# Side-chain preferences of a minibinder designed against inosose isomerase

The target is a bacterial inosose isomerase: MINNNSKEHVLMFRSLDPGAIGVTAPFEQSMDWAVKYGFEGISFPVGYALEKGVACVKEAFASRNLKPSVFGLSVDYRSDDAAFRNTFPQLATEAACAAQAGVTRCSTWVLPGRKEMSDSDYFNLLKVRLGECARVLAGHGIRLGLEFLGPKTLRQSLGLAADGLYSAERMLDLVAAIGVPGTGLLLDAWHWHTSGGTTAVFSTLSNELVVDVHVNDAPAGLSLDELIDNKRCLPGATGVIDLAGFADGLRKIGYDGPVAVEPFSEELNALPDEQAVSVTAQALSKYF

The starting design is a 64-residue minibinder: MAYRSSPLSEQTKHEIRALLDDFAPDATFEDMWDFLEYRFGKDVNEEGREQIKEMVREFLEKRK

Computed backbone of the complex, before any changes:
Amino acid sequence: MINNNSKEHVLMFRSLDPGAIGVTAPFEQSMDWAVKYGFEGISFPVGYALEKGVACVKEAFASRNLKPSVFGLSVDYRSDDAAFRNTFPQLATEAACAAQAGVTRCSTWVLPGRKEMSDSDYFNLLKVRLGECARVLAGHGIRLGLEFLGPKTLRQSLGLAADGLYSAERMLDLVAAIGVPGTGLLLDAWHWHTSGGTTAVFSTLSNELVVDVHVNDAPAGLSLDELIDNKRCLPGATGVIDLAGFADGLRKIGYDGPVAVEPFSEELNALPDEQAVSVTAQALSKYF
Amino acid sequence: MAYRSSPLSEQTKHEIRALLDDFAPDATFEDMWDFLEYRFGKDVNEEGREQIKEMVREFLEKRK
């Protein structure tokens, strides 16, 4: 379903990703906390909706005036051809469910490379497999967002050469090669920062090229090359990532999608669930 | 009702096994778990999270 609430000045909106902040409470409780603490949306639980029935879940969102924001791509495009073929058919079912609930965005993270595969072979593999996924999603009015992973420490742990698919510019090459309108980036401030990105990237972006956004911060006292992918902070906790510039760039391109916090913080994950939601909302509101 | 009560699926186990093969020979348990925790573990129950850790331990034992 295309949401008919569109306005001439649709703005980006704050969305809760409960899993990213350690929340284990049931979905309905997470929705109630999203409303209580001023989130406008929450990640769409496509598997739950298939189990419970999309009409039930759609009503739960509508009764709370809460937007279903984004779901994760479940197709195994990363493993062998058999895994891709076996999991690909489920996408049409998931996309139909999500679309019926008004969801227009799906995203996935993309490894910067594969051990023992040339960068060009890997790029072509992704183009084919993610292109097929993007076309199915587009047939349901859903945009696919691709997340590049920036940390050098991650590339090192995966044994990859220095020139893999780990920057906004390289991922935009893949988006262009896929060639499906609406396909774009999941732009994560952390991956932008760890890949050496600057606000200059926003001169090459548009609302059509950004599907989903994650925000966070980086620990102080580490060089760019020392940052570890799952050791991040809440937005603004350290000021290492230029979130003011990042948010300004998103506004200048007219980004109208969800913004969610992905802090990967042990301290945050140790908090009681409701408190984790509350402090996350406070941090996000500083910039969005 | 439960948003995050899913068990670790066979599909996800297959994907994790393939990803473990991608890690450098000197990658540690922490390197692997740090990557997998938020890519897969955030959507599964605690039993599923422990299963992922055990898969990493078993993989590392076989490498030795």

The site consists largely of target loops. The binder's N-terminal loop lies against target P18, T24 and F27, and its first helix runs past S74 to S79. Its connecting loop meets target S157 and L158, while its second helix covers the hydrophobic W109, L111 and L154 and reaches the polar D229, N230 and R232.

All structures and binding outcomes here are computed, not measured. Each mutant is made from the running best, initially the starting design.

## 1. A24E/F35Q

Binding is evaluated for A24E/F35Q, which is predicted to hurt it greatly. Binder A24 originally shares a backbone hydrogen bond with target S157, and F35 rests on target W109, L111 and L154. The mutant cannot be placed reliably. A polar glutamine may suit that hydrophobic patch poorly, although A24E could also contribute.

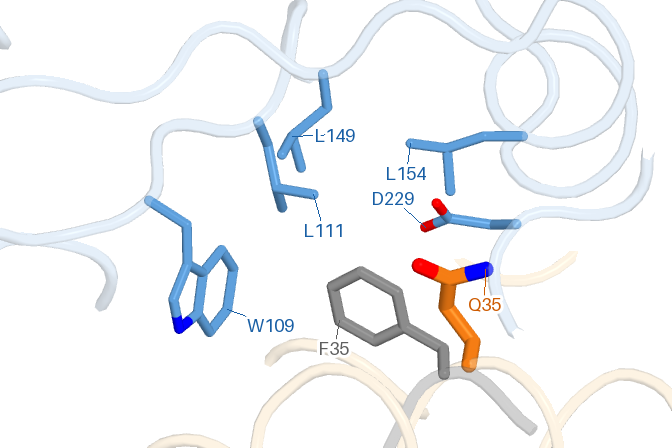
F35Q beside target W109, L111 and L154, with the old side chain gray, the new one orange and target residues blue. Each close-up shows one of several predicted models, with close polar atoms joined by dashes; a bond that most other predictions lack is treated as absent in the text.

## 2. Q11N/E15K/E37D/F40R

For predicted binding, Q11N/E15K/E37D/F40R is highly detrimental. Beforehand, binder Q11 hydrogen-bonds to the target's S74 backbone, E15 forms a salt bridge with R78, E37 grazes N230 and F40 contacts W109. No dependable arrangement emerges afterwards. Reversing the charge beside target R78 and replacing a hydrophobic ring with arginine are both plausible causes.

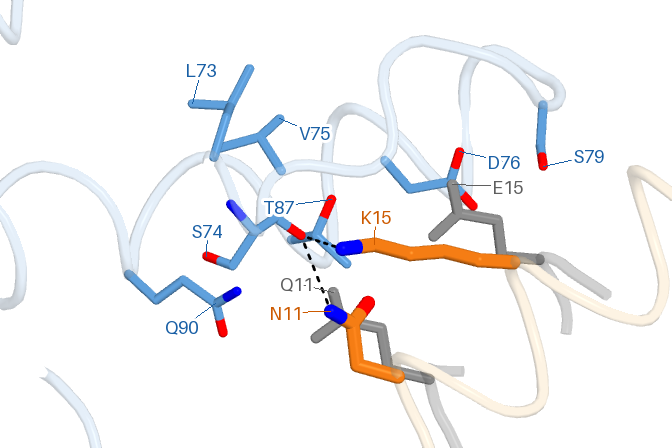
E15K and Q11N near target S74, D76 and T87.

## 3. R4Q/D31K

In the R4Q/D31K mutant, modelled binding is much weaker than in the running best. Binder R4 normally hydrogen-bonds to the backbone of target V23, and D31 lies against target S157. The mutant's placement is uncertain, so its contacts cannot explain the loss.

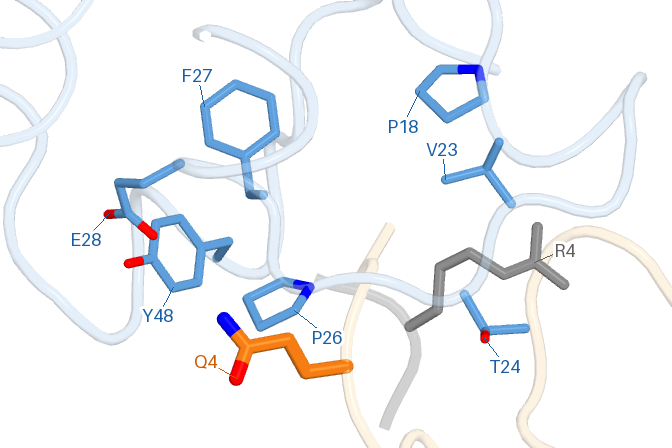
R4Q near target V23, T24 and P26.

## 4. L19F/R63E

Carrying L19F/R63E, the binder is predicted to be severely impaired in binding. L19, in the first helix, only brushes target W109 and L111, whereas F19 meets target L154 with the binder docked differently. R63E removes a positive charge near target K115 but gains no stable contact. The bulkier ring may not fit the original arrangement.

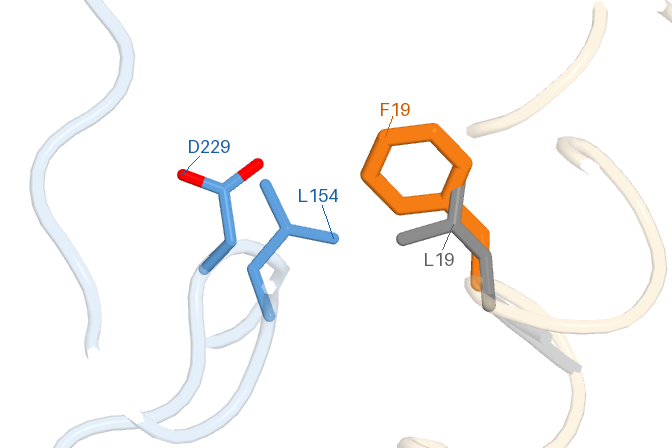
L19F near target L154 and D229, with the old binder laid onto the new pose.

## 5. L19I/D22E/Y38H/K42Q

What is modelled here is L19I/D22E/Y38H/K42Q, and it appears to enhance binding. Binder I19 makes fuller contact with target W109. Where D22 only skims the target, E22 forms a salt bridge with R114 and a hydrogen bond to the K115 backbone, presumably through its extra reach.

In the second helix, H38 keeps the contact with target F264 but gives up N230 and N269, while Q42 stays against target G19 without lysine's salt bridge to D17. No substitution can be credited alone, and all four are carried forward.

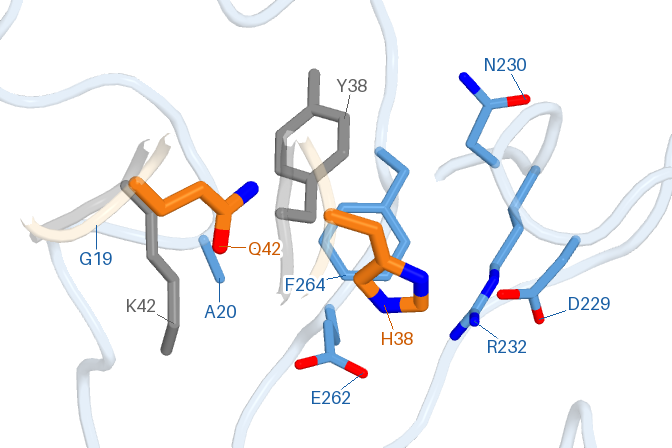
Y38H and K42Q near target G19, N230 and F264.

## 6. R4Q/R39I

Under R4Q/R39I, interaction with the target is expected to be strongly disfavoured. Binder Q4 lacks arginine's hydrogen bond, which in the running best goes to the target's G19 backbone. I39 still touches target W109 but loses L149 and the D229 salt bridge. Both shorter side chains thus forfeit a polar link, which may account for the decline.

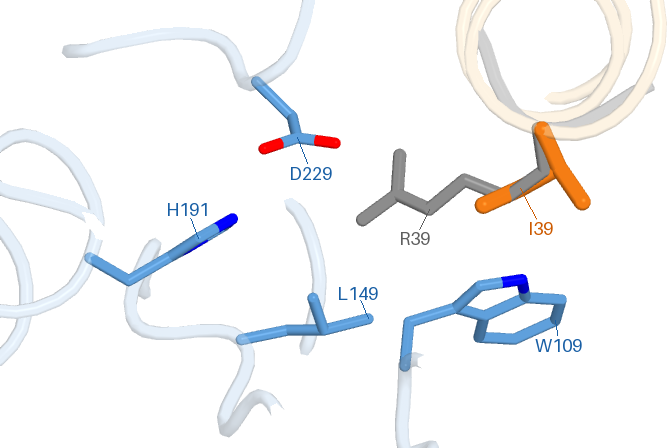
R39I near target W109, L149 and D229.

## 7. Y3F/A18S

Evaluated for binding, Y3F/A18S is predicted to help. Binder F3 lacks tyrosine's hydrogen bond to the target's S43 backbone, but nestles against S43 and P45 as well as P18 and F27. This largely nonpolar pocket may prefer a ring without a hydroxyl. S18 touches target S79 as alanine does, and binder H38 gains a hydrogen bond to target E262. Both substitutions are kept.

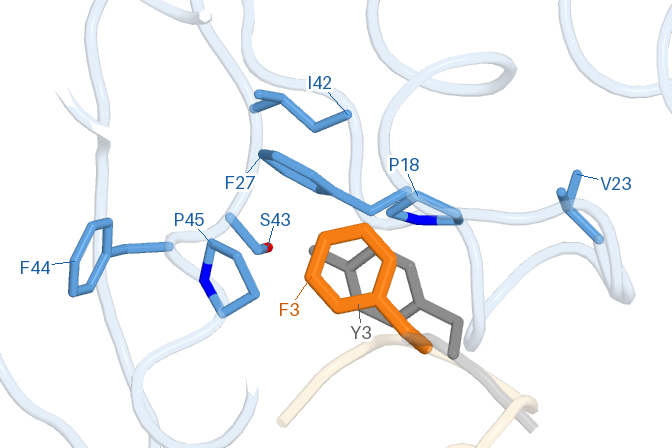
Y3F among target P18, F27, S43 and P45.

## 8. A24Y/H38I

For computed binding, A24Y/H38I is very detrimental. Binder Y24 preserves the backbone bond with target S157 and adds contact with G159. I38 touches target N230 and F264 but cannot make histidine's hydrogen bond to E262. The binder shifts and loses contacts in its N-terminal loop, suggesting a cost beyond the substituted positions.

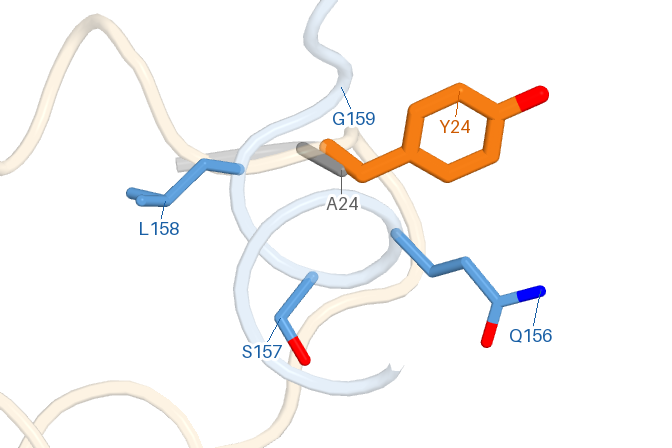
A24Y beside target S157, L158 and G159.

## 9. E15T/F23V/A27T/D34E

In the E15T/F23V/A27T/D34E mutant, predicted binding is far weaker. In the running best, binder E15 pairs with target R78, F23 covers S157 and L158, A27 grazes S157 and D34 hydrogen-bonds to N230. The mutant has no trustworthy docking, possibly because it loses both a charge and a ring.

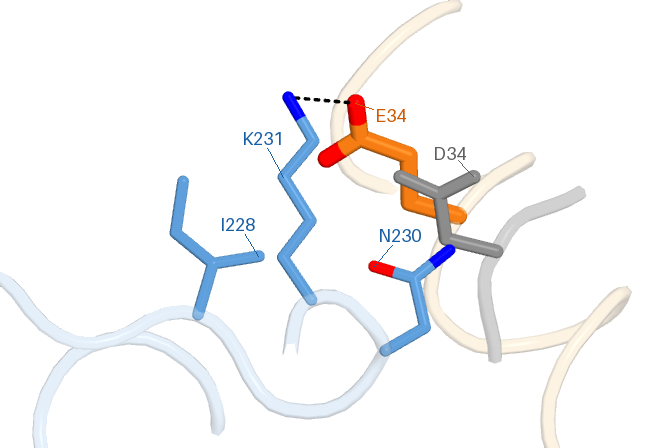
D34E near target I228, N230 and K231.

## 10. A27G/D34T

Carrying A27G/D34T, the binder is greatly impaired in modelled binding. Local contacts explain little: T34 retains aspartate's hydrogen bond to target N230, and G27 loses only a marginal contact with target S157. Farther away, binder F3 and R4 lose contacts. A flexible glycine in the loop, or a β-branched threonine in the helix, might alter how the binder sits.

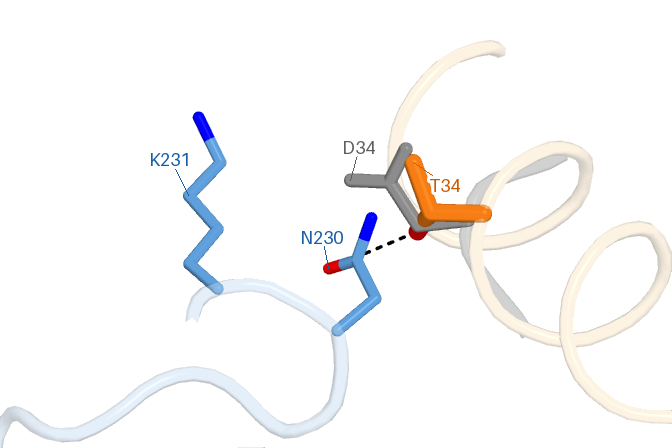
D34T beside target N230 and K231.

## 11. F35V/H38F

When modelled, F35V/H38F appears to impair binding. Binder F35 spans target W109, L111, L149 and L154, but valine reaches only L154. F38 lies against target R232, E262 and F264 without histidine's hydrogen bond. Either loss could matter, and a new salt bridge from binder R39 to target E147 does not compensate.

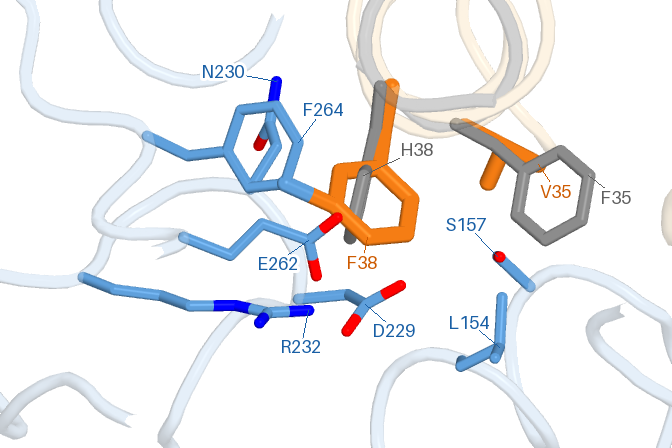
H38F and F35V near target L154, R232, E262 and F264.

## 12. F23N/F35V

Under F23N/F35V, interaction is predicted to be heavily disfavoured. The binder loses one ring against target S157 and L158 and another on the W109 patch, and can no longer be positioned with confidence. The drop exceeds that of F35V/H38F, hinting that F23 matters, although neither mutant isolates it.

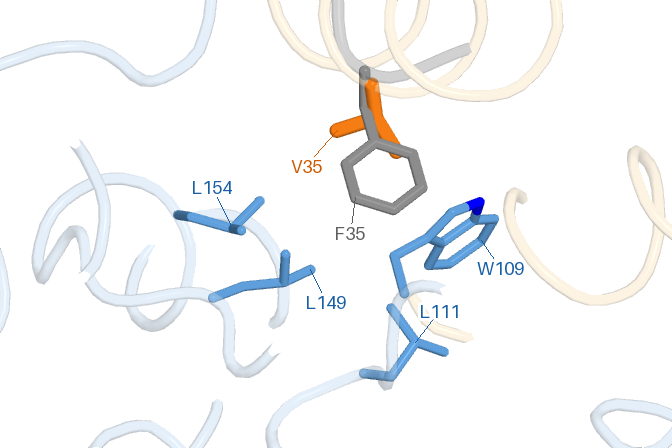
F35V near target W109, L111, L149 and L154, with the mutant laid onto the earlier design's pose.

## 13. A2V/E15G

Binding is evaluated for A2V/E15G, which is computed to hurt it severely. Binder V2 loses alanine's backbone hydrogen bond with target G19, and G15 cannot form the salt bridge with target R78. Binder F3 leaves target P18 and P45 and meets Y48. Valine may be too bulky for this loop, and glycine may also destabilise the first helix.

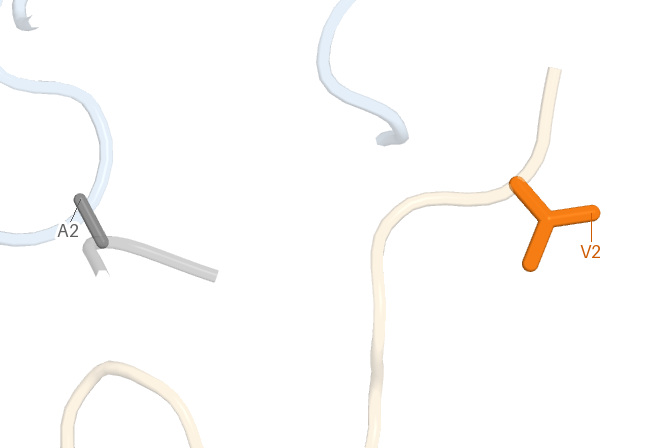
A2V, with the old binder laid onto the new pose and no target residue close enough to draw.

## 14. Q11H/E15H

For predicted binding, Q11H/E15H is strongly detrimental. Binder H11 touches target D76 and T87 but loses the hydrogen bond to the S74 backbone. H15 replaces the salt bridge to target R78 with a hydrogen bond, and binder F3 and R4 again lose contacts. Every mutant that replaces E15 fares poorly, consistent with a need for its charge, though each carries other substitutions.

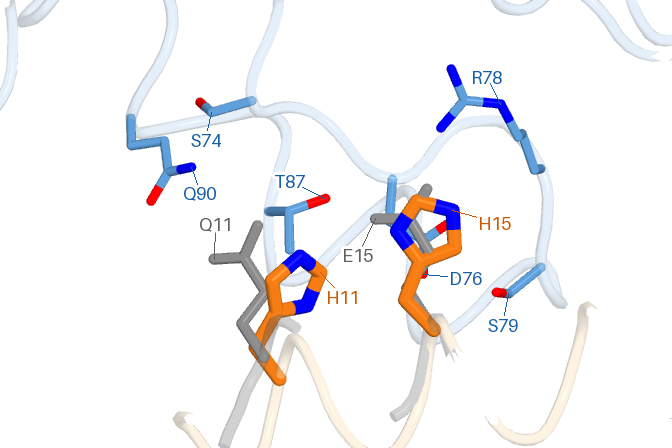
E15H and Q11H near target S74, D76, R78 and T87.

## 15. A2G/R39Y

In the A2G/R39Y mutant, modelled binding is stronger than in the running best. Binder G2 keeps the backbone bond with target G19 and adds one to D17. Y39 retains target W109 and L149, and exchanges arginine's salt bridge with D229 for packing and a hydrogen bond. Tyrosine plausibly suits this mixed surface without placing a positive charge near target R232. Although binder I19 loses its W109 contact, both substitutions are carried forward.

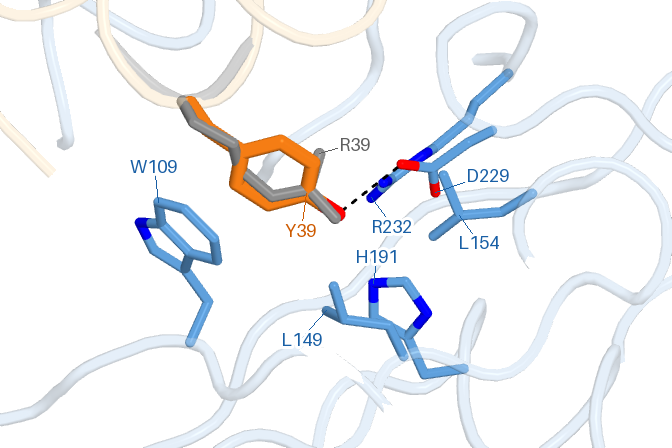
R39Y among target W109, L149, D229 and R232.

## 16. A24D/Y39F

Carrying A24D/Y39F, the binder is impaired in predicted binding. D24 keeps the backbone bond with target S157 and adds contact with G159. F39 still rests on target W109 and L149 but no longer engages D229. This points to a role for the tyrosine hydroxyl, though a cost from A24D cannot be excluded.

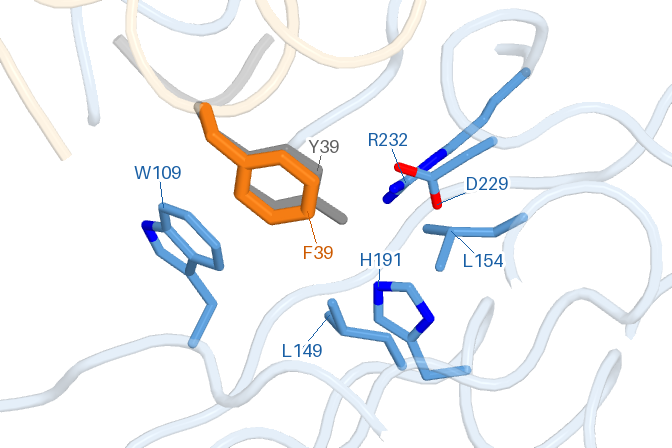
Y39F near target W109, L149 and D229.

## 17. Q11N/E22R/Y39I/F40P

What is modelled here is Q11N/E22R/Y39I/F40P, and it appears to impair binding greatly. The shorter N11 loses the bond to the target's S74 backbone. R22 gains a hydrogen bond to the target's R78 backbone but sets a like charge against R114, in place of a salt bridge. I39 hardly reaches target W109, and P40 loses that contact and may distort the second helix.

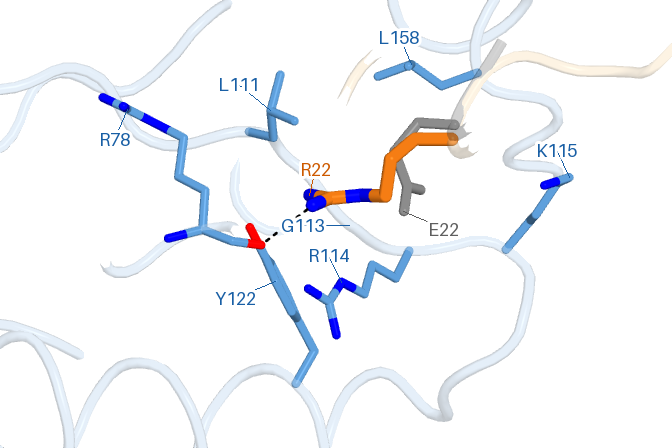
E22R near target R78, R114 and K115.

## The resulting design

The overall best is mutant 15, which carries A2G/Y3F/A18S/L19I/D22E/Y38H/R39Y/K42Q. Its interface is confidently modelled, and it is predicted to bind far better than the starting design.

Its sequence is: MGFRSSPLSEQTKHEIRSILDEFAPDATFEDMWDFLEHYFGQDVNEEGREQIKEMVREFLEKRK

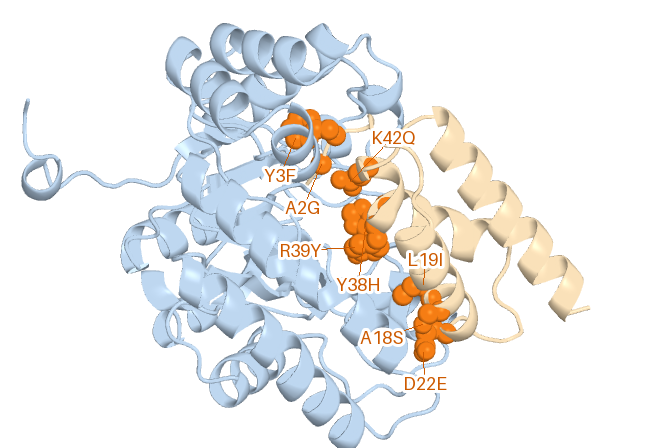
The final complex, with the target pale blue, the binder pale orange and side chains that differ from the start as orange spheres.

## What the target wants from a binder

Because substitutions come in groups, preferences at single positions are inferences. The predictions favour aromatic binder residues F35, Y39 and F40 around target W109, F23 against target S157 and L158, and F3 in the pocket formed by target P18, F27 and P45. In the binder's N-terminal loop, they also favour a very small residue at position 2 and arginine at 4, both bonding to target G19.

Around these rings, the predictions favour polar groups of suitable length and charge: binder E15 and E22 opposite target R78 and R114, Q11 reaching the S74 backbone, D34 at N230, H38 beside R232 and E262, and the Y39 hydroxyl at D229. They disfavour replacing the rings with small or non-aromatic polar side chains, removing or reversing the two glutamate charges, enlarging A24, and putting purely hydrophobic residues at binder positions 38 and 39.